Designing a minibinder against a cyclase/dehydrase

The target was a protein annotated as a cyclase/dehydrase, or possibly one domain of it, with this sequence: MATIEHSEIIKASPERVFELLRRVEDFADYSDLIRSIDTLGNDRYRWHVRAVGMDWSFDVVVTEIQPPHVLAWESLEGVKNQGRYKLRAVPEGTEVELTLHYDIRNRLMEKAVNKAAKPLVGKVSRQILERVEARLHE

The site combined a helix and the loop leading into it with a neighbouring patch of loop and strand. The binder was a helical protein of 86 residues, which started as: GEEDEEDEEEFEEMVKVLIKFAKDQYSKMSPEQRKAFSNLLKSGASKEEILLPILTYMFEQPDIDVSGAETYEEVYEVLEEYMKKQ

Predicted starting complex, target first:
Amino acid sequence: MATIEHSEIIKASPERVFELLRRVEDFADYSDLIRSIDTLGNDRYRWHVRAVGMDWSFDVVVTEIQPPHVLAWESLEGVKNQGRYKLRAVPEGTEVELTLHYDIRNRLMEKAVNKAAKPLVGKVSRQILERVEARLHE
Amino acid sequence: GEEDEEDEEEFEEMVKVLIKFAKDQYSKMSPEQRKAFSNLLKSGASKEEILLPILTYMFEQPDIDVSGAETYEEVYEVLEEYMKKQ
């Protein structure tokens, strides 16, 4: 199992940050790589992403909602993966920690995927959180 | 550390294996996949960036199963058998 982590401080309260992150369909506004997100009902979402010159589509379900601290999700099909946002109040605002887990049942391929994906995930996560912060200060 | 060096060596060997695979499969990739791979090569993209489209193509092939491979040679053997069956 591979894990990718990213953390950023957003200058807003956990409640305000959580309110935006909970609106999963709005993530398309926070990154150039997210073309659109379809709401499927029952906390299920279809993501349409364009990365590395390719179109990607995948479905997730939100599995944990603990306002204002935790939002978690998991994949419905394909490579089994799980993601979690954890929000913690800090003097400067909110520390938002992203954790992604992948379950690839081959050690060599898991290392390759992790090394290949880690820089992209970091870039996308930073872009998302920076644009969330920007929206909160509009 | 020494573990980081072994991981980097393992990653570099995997990169070589996957690039050989991608070159063999290039004509069988979709036009979009070929464009993505070609553009990344032209742009001087990192090893990490180049591998993402290759891994994506490989995982889309239902007859490729590397779950049992423990070495780079074994991964290549799986990919070579796939290429022979086409």

The target's helix offered hydrophobic residues such as Leu108, Met109 and Val113 among the positive charges of Arg107, Lys111 and Lys115, while its neighbouring patch presented Val52, Met54 and Trp56. All structures and changes in binding described here were computed, with nothing measured. Each variant was built from, and compared with, the best design so far, which we will call the template.

The first edit, F59M in the binder's third helix, was predicted to be harmless. Phe59 had rested against target Met109 and Val113, whereas methionine found no lasting contact. The contacts did not explain why this loss was tolerated, and with nothing gained, the template stayed as it was.

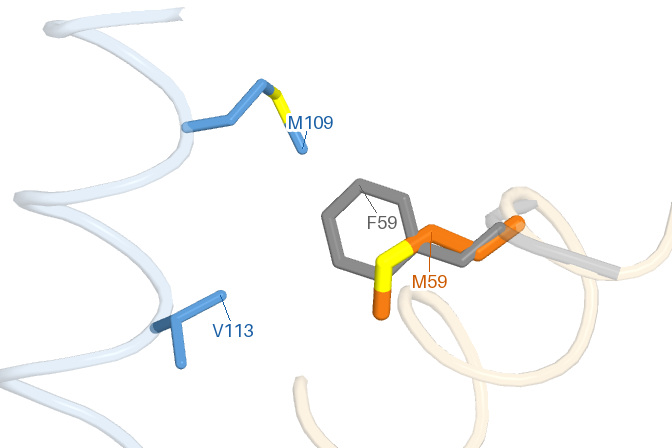
F59M is shown with the old side chain in gray, the new one in orange, and target Met109 and Val113 in blue. Only one of the repeated predictions is pictured each time, with dashes for its possible hydrogen bonds; the text follows the consensus of the predictions, so the two can differ.

E32Y, in the second helix, was expected to leave affinity about the same. Glu32 had formed a salt bridge with target Arg50 but sat near the like charge of target Asp55. Tyrosine gave up the bridge, hydrogen bonded to that aspartate and leaned on target Met54, so gains and losses may have cancelled.

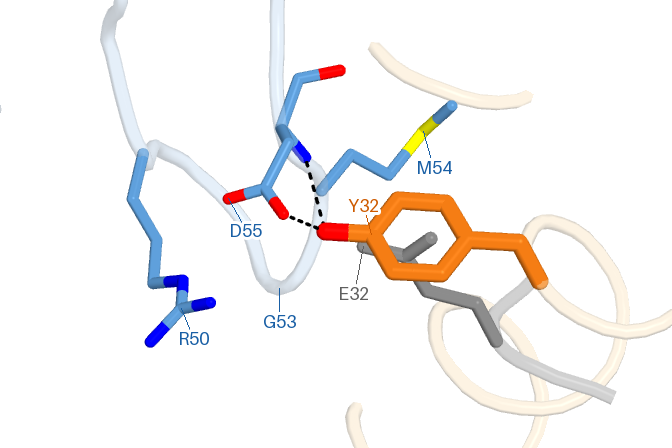
E32Y is shown with target Arg50, Gly53, Met54 and Asp55.

The variant E48K/L55P, in the third helix, was predicted to be very harmful. Glu48 had lain against target Lys115 and Ala116, and binder Leu55 against target Val113, but the variant could not be placed reliably. Charge repulsion from the new lysine or a helix disrupted by proline could each have been responsible.

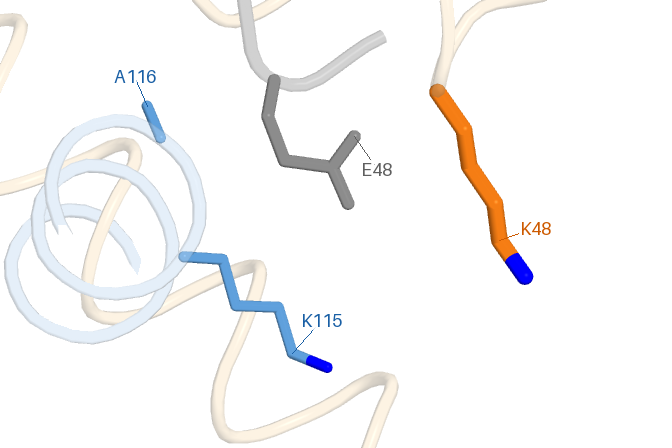
E48K is shown near target Lys115 and Ala116, with the variant laid onto the template's pose.

In the same helix, L51Y was expected to reduce affinity sharply. Leu51 had only grazed target Ala116, yet with tyrosine no convincing complex emerged. Perhaps there was too little room for a ring so close to the target's helix.

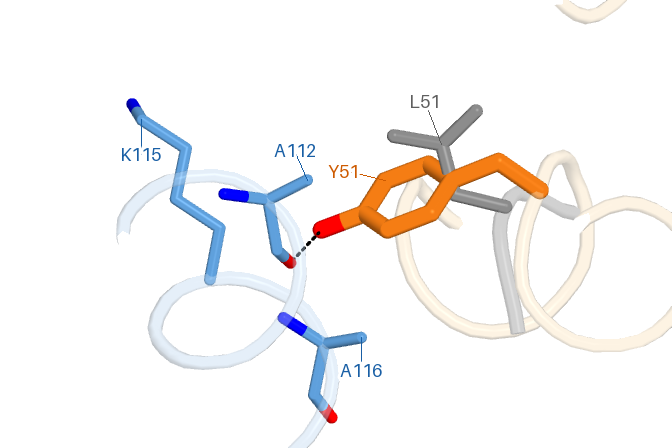
L51Y is shown with target Ala112, Lys115 and Ala116.

L51F/V66A paired an edit at that position with one in a binder loop, and was predicted to be very harmful. Val66 had touched target Met109 and made a backbone hydrogen bond to target Asn106, whereas the variant's binding mode was uncertain. This fitted the idea that binder position 51 could not house a ring, although the smaller residue at 66 may also have mattered.

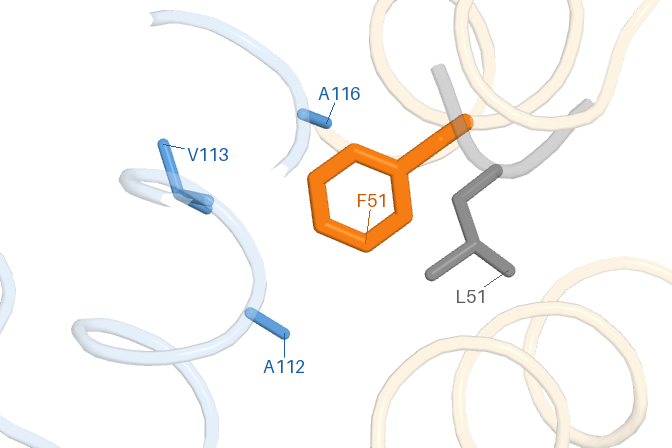
L51F is shown with target Ala112, Val113 and Ala116.

Back in the third helix, F59D was expected to reduce affinity. The ring's contacts with target Met109 and Val113 vanished, and binder Met14 also lost hold of target Met109. Since methionine had been tolerated at position 59 without steady contacts, the likelier problem was placing a charge beside a hydrophobic surface.

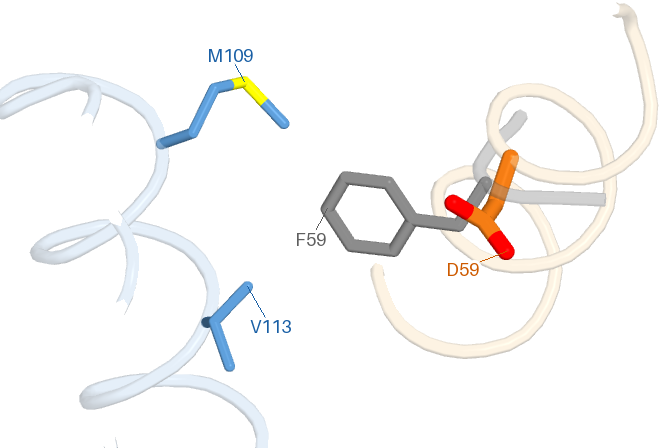
F59D is shown with target Met109 and Val113.

E8R, in the first helix, was predicted to be harmless. Glu8 had formed a salt bridge with target Lys115, and arginine found no regular partner. Exposed salt bridges compete with water, which may be why this one seemed dispensable.

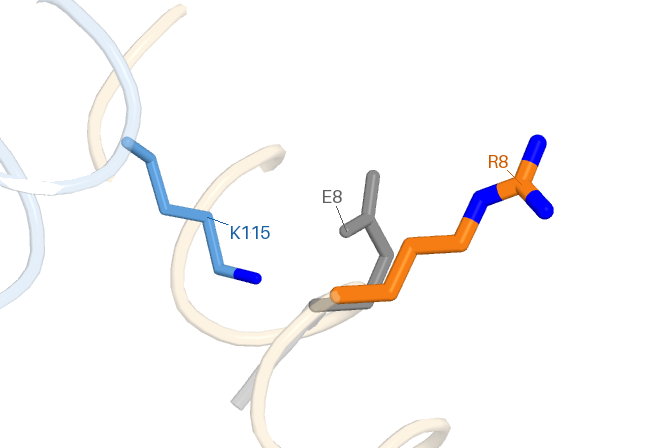
E8R is shown with target Lys115.

T56S, in the third helix, was expected to enhance affinity, and this variant became the template. Thr56 had touched target Met54 and Trp56, while serine kept only the tryptophan. Removing a methyl group may have eased the fit, but the contacts alone did not account for the gain.

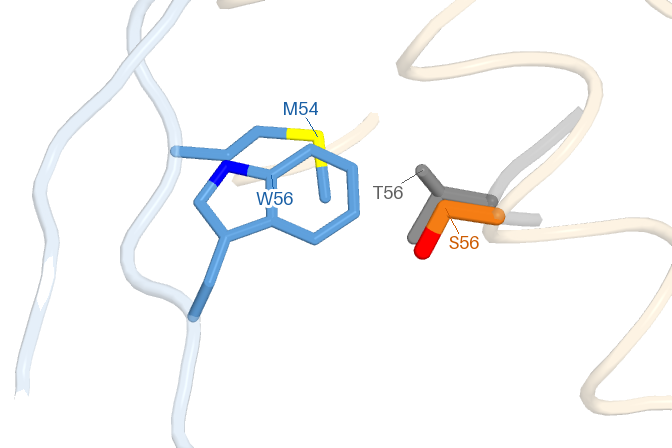
T56S is shown with target Met54 and Trp56.

For E13A/M14L, in the first helix, little change in affinity was expected. Position 13 had no persistent contact with either side chain, and leucine at 14 met target Leu108 and Met109 just as methionine had. One hydrophobic residue apparently stood in for another, and neither edit was kept.

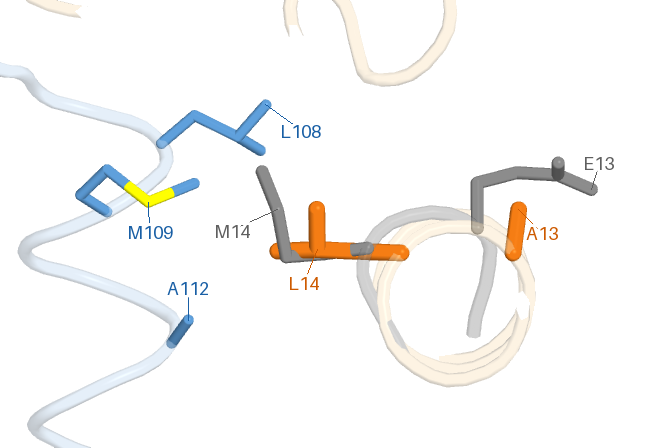
E13A/M14L is shown with target Leu108, Met109 and Ala112.

K28H, further along that helix, was predicted to be neutral. Neither lysine nor histidine engaged the target in any sustained way, so there was presumably little to gain or lose.

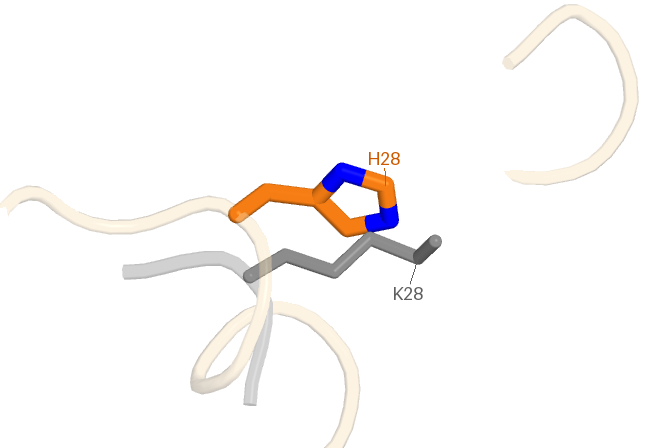
K28H is shown with no target residue close enough to be drawn.

S67D/Y72P, spanning the binder's loop and fourth helix, was expected to enhance affinity greatly and gave the next template. Ser67 had only brushed target Arg105 and Asn106, whereas aspartate lay against the arginine and formed a salt bridge with it. Proline at 72 kept the tyrosine's contact with target Leu108. Elsewhere, binder Leu51 reached target Ala112 and packing around target Met54 increased, while the first helix shed some contacts. The new charge pair was a plausible contributor, but neither edit was tested alone.

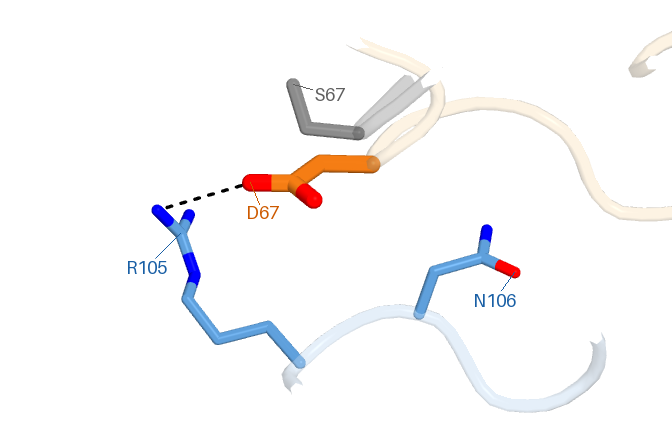
S67D is shown with target Arg105 and Asn106.

L52A, in the third helix, was predicted to be harmless, though it was not adopted. Binder Leu52 had contacted target Val52 and Ala116, and alanine contacted target Val52 and Trp56 instead. A small nonpolar side chain seemed sufficient here.

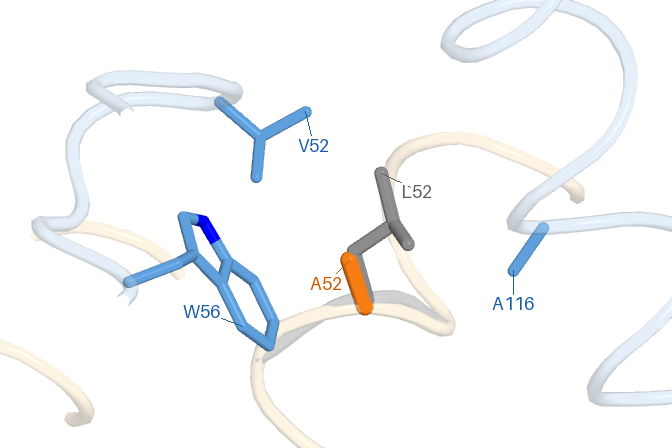
L52A is shown with target Val52, Trp56 and Ala116.

The loop edit V66H was expected to reduce affinity severely. Val66 had nestled against target Asn106 and Met109, with a backbone hydrogen bond to the asparagine, and with histidine no trustworthy arrangement was found. A larger, more polar ring may have kept the loop from seating.

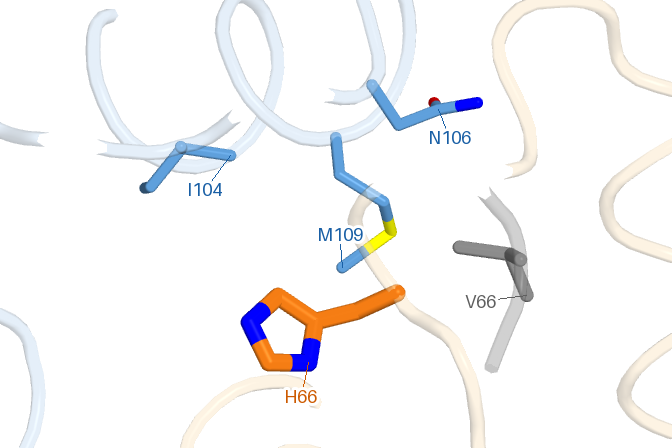
V66H is shown near target Ile104, Asn106 and Met109, with the variant laid onto the template's pose.

With E8W, in the first helix, affinity was expected to hold steady. The salt bridge to target Lys115 gave way to tryptophan lying against the same lysine. Together with E8R, this suggested a permissive position.

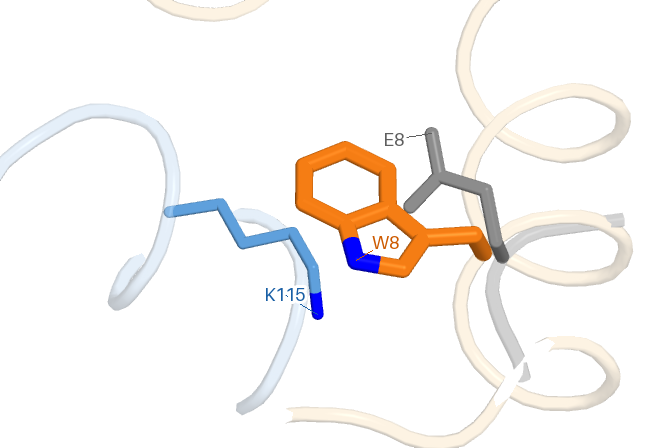
E8W is shown with target Lys115.

Nearby, E10K was predicted to be harmful. Glu10 had paired with target Arg107 and touched target Leu108, and lysine kept only the leucine contact. Packing also shifted elsewhere, but the simplest reading was that a useful attraction had been replaced by a positive charge facing a positive surface.

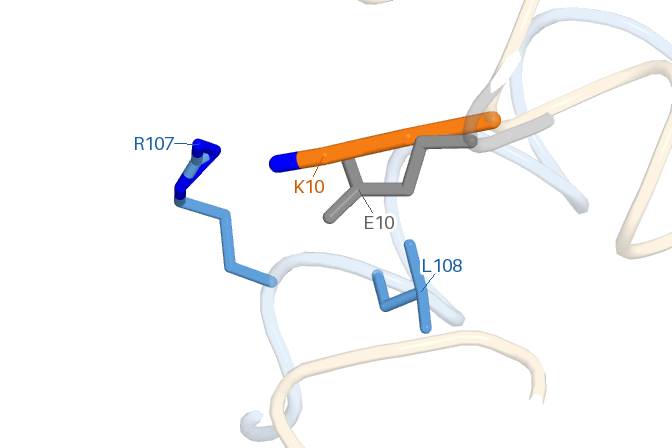
E10K is shown with target Arg107 and Leu108.

L52S, in the third helix, was expected to reduce affinity. Serine still reached target Val52 but lost target Ala116. Because alanine had been tolerated, small size alone was an unlikely cause, and a hydroxyl group may have been poorly suited to these nonpolar surroundings.

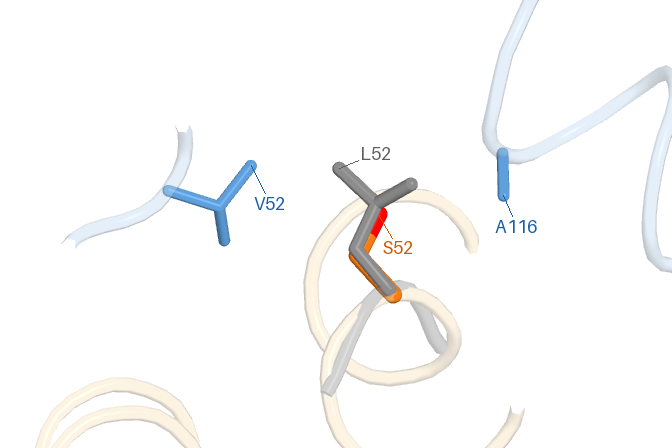
L52S is shown with target Val52 and Ala116.

One residue along, P53F was predicted to be helpful and was carried into the template. Binder Pro53 had touched target Met54, while phenylalanine covered both target Val52 and Met54. In the second helix, binder Gln33 and Ala36 picked up target Met54 and Gly53 respectively, although binder Glu32 lost its salt bridge to target Arg50. The ring probably covered the hydrophobic patch better, and removing a proline may also have steadied the helix.

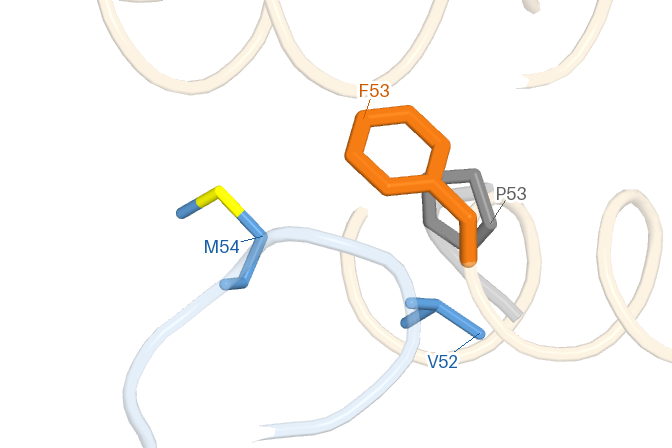
P53F is shown with target Val52 and Met54.

Beside that phenylalanine, L52Y was predicted to be harmful. Leucine had by now been touching only target Val52, and tyrosine added target Ala116 and Leu120. However, among other shifts, binder Glu48 lost target Ala116 and binder Leu55 lost target Met109. The bulky, partly polar ring may have extended its own reach at its neighbours' expense.

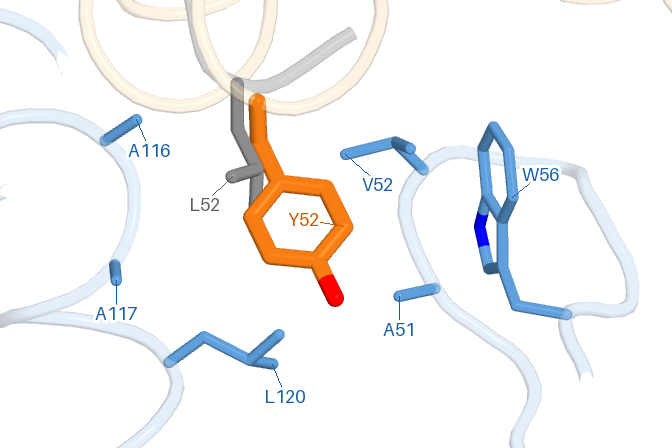
L52Y is shown with target Ala51, Val52, Trp56, Ala116, Ala117 and Leu120.

E9K, in the first helix, was expected to make little difference to affinity, and the template stood. Neither side chain held a contact with the target, which probably explained why this charge reversal was tolerated when the one at position 10 was not.

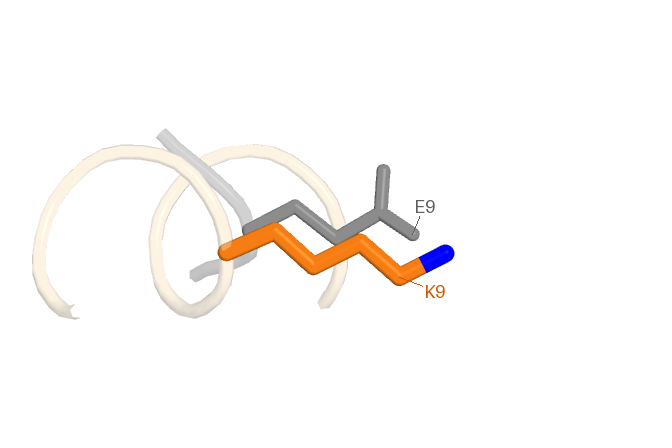
E9K is shown with no target residue near enough to be drawn.

The best design overall carried P53F/T56S/S67D/Y72P. Its interface was modelled with confidence, and the edits together were expected to enhance affinity greatly over the start. Its sequence was: GEEDEEDEEEFEEMVKVLIKFAKDQYSKMSPEQRKAFSNLLKSGASKEEILLFILSYMFEQPDIDVDGAETPEEVYEVLEEYMKKQ

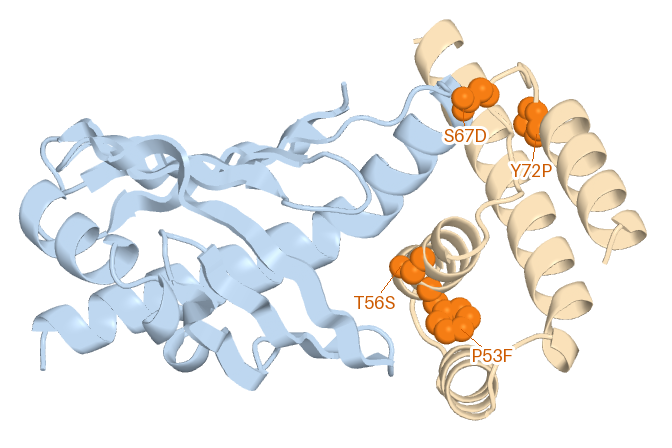
The final complex is shown with the target in pale blue, the binder in pale orange, and the side chains that differ from the start as orange spheres.

What, then, did this target want from a binder? The predictions favored a largely hydrophobic third helix, with binder Leu51, Leu55 and Phe59 along the target's Met109, Ala112, Val113 and Ala116. Against the target's Val52, Met54 and Trp56, they favored leucine or alanine at binder position 52, phenylalanine over proline at 53, and serine over threonine at 56. Around that core, they favored binder Val66 against target Asn106 and Met109, and an acidic residue at binder position 10 facing target Arg107. Binder Asp67 and Pro72, meeting target Arg105 and Leu108, were favored as a pair.

Binder positions 8, 9, 13, 14, 28 and 32 tolerated the edits tried. The predictions argued against an aromatic ring at 51, serine or tyrosine at 52, aspartate at 59, histidine at 66, lysine at 10, and the combination of lysine at 48 with proline at 55. Overall, they favored nonpolar side chains sized to fit the centre of the site, with acidic partners for the target's arginines at its edge.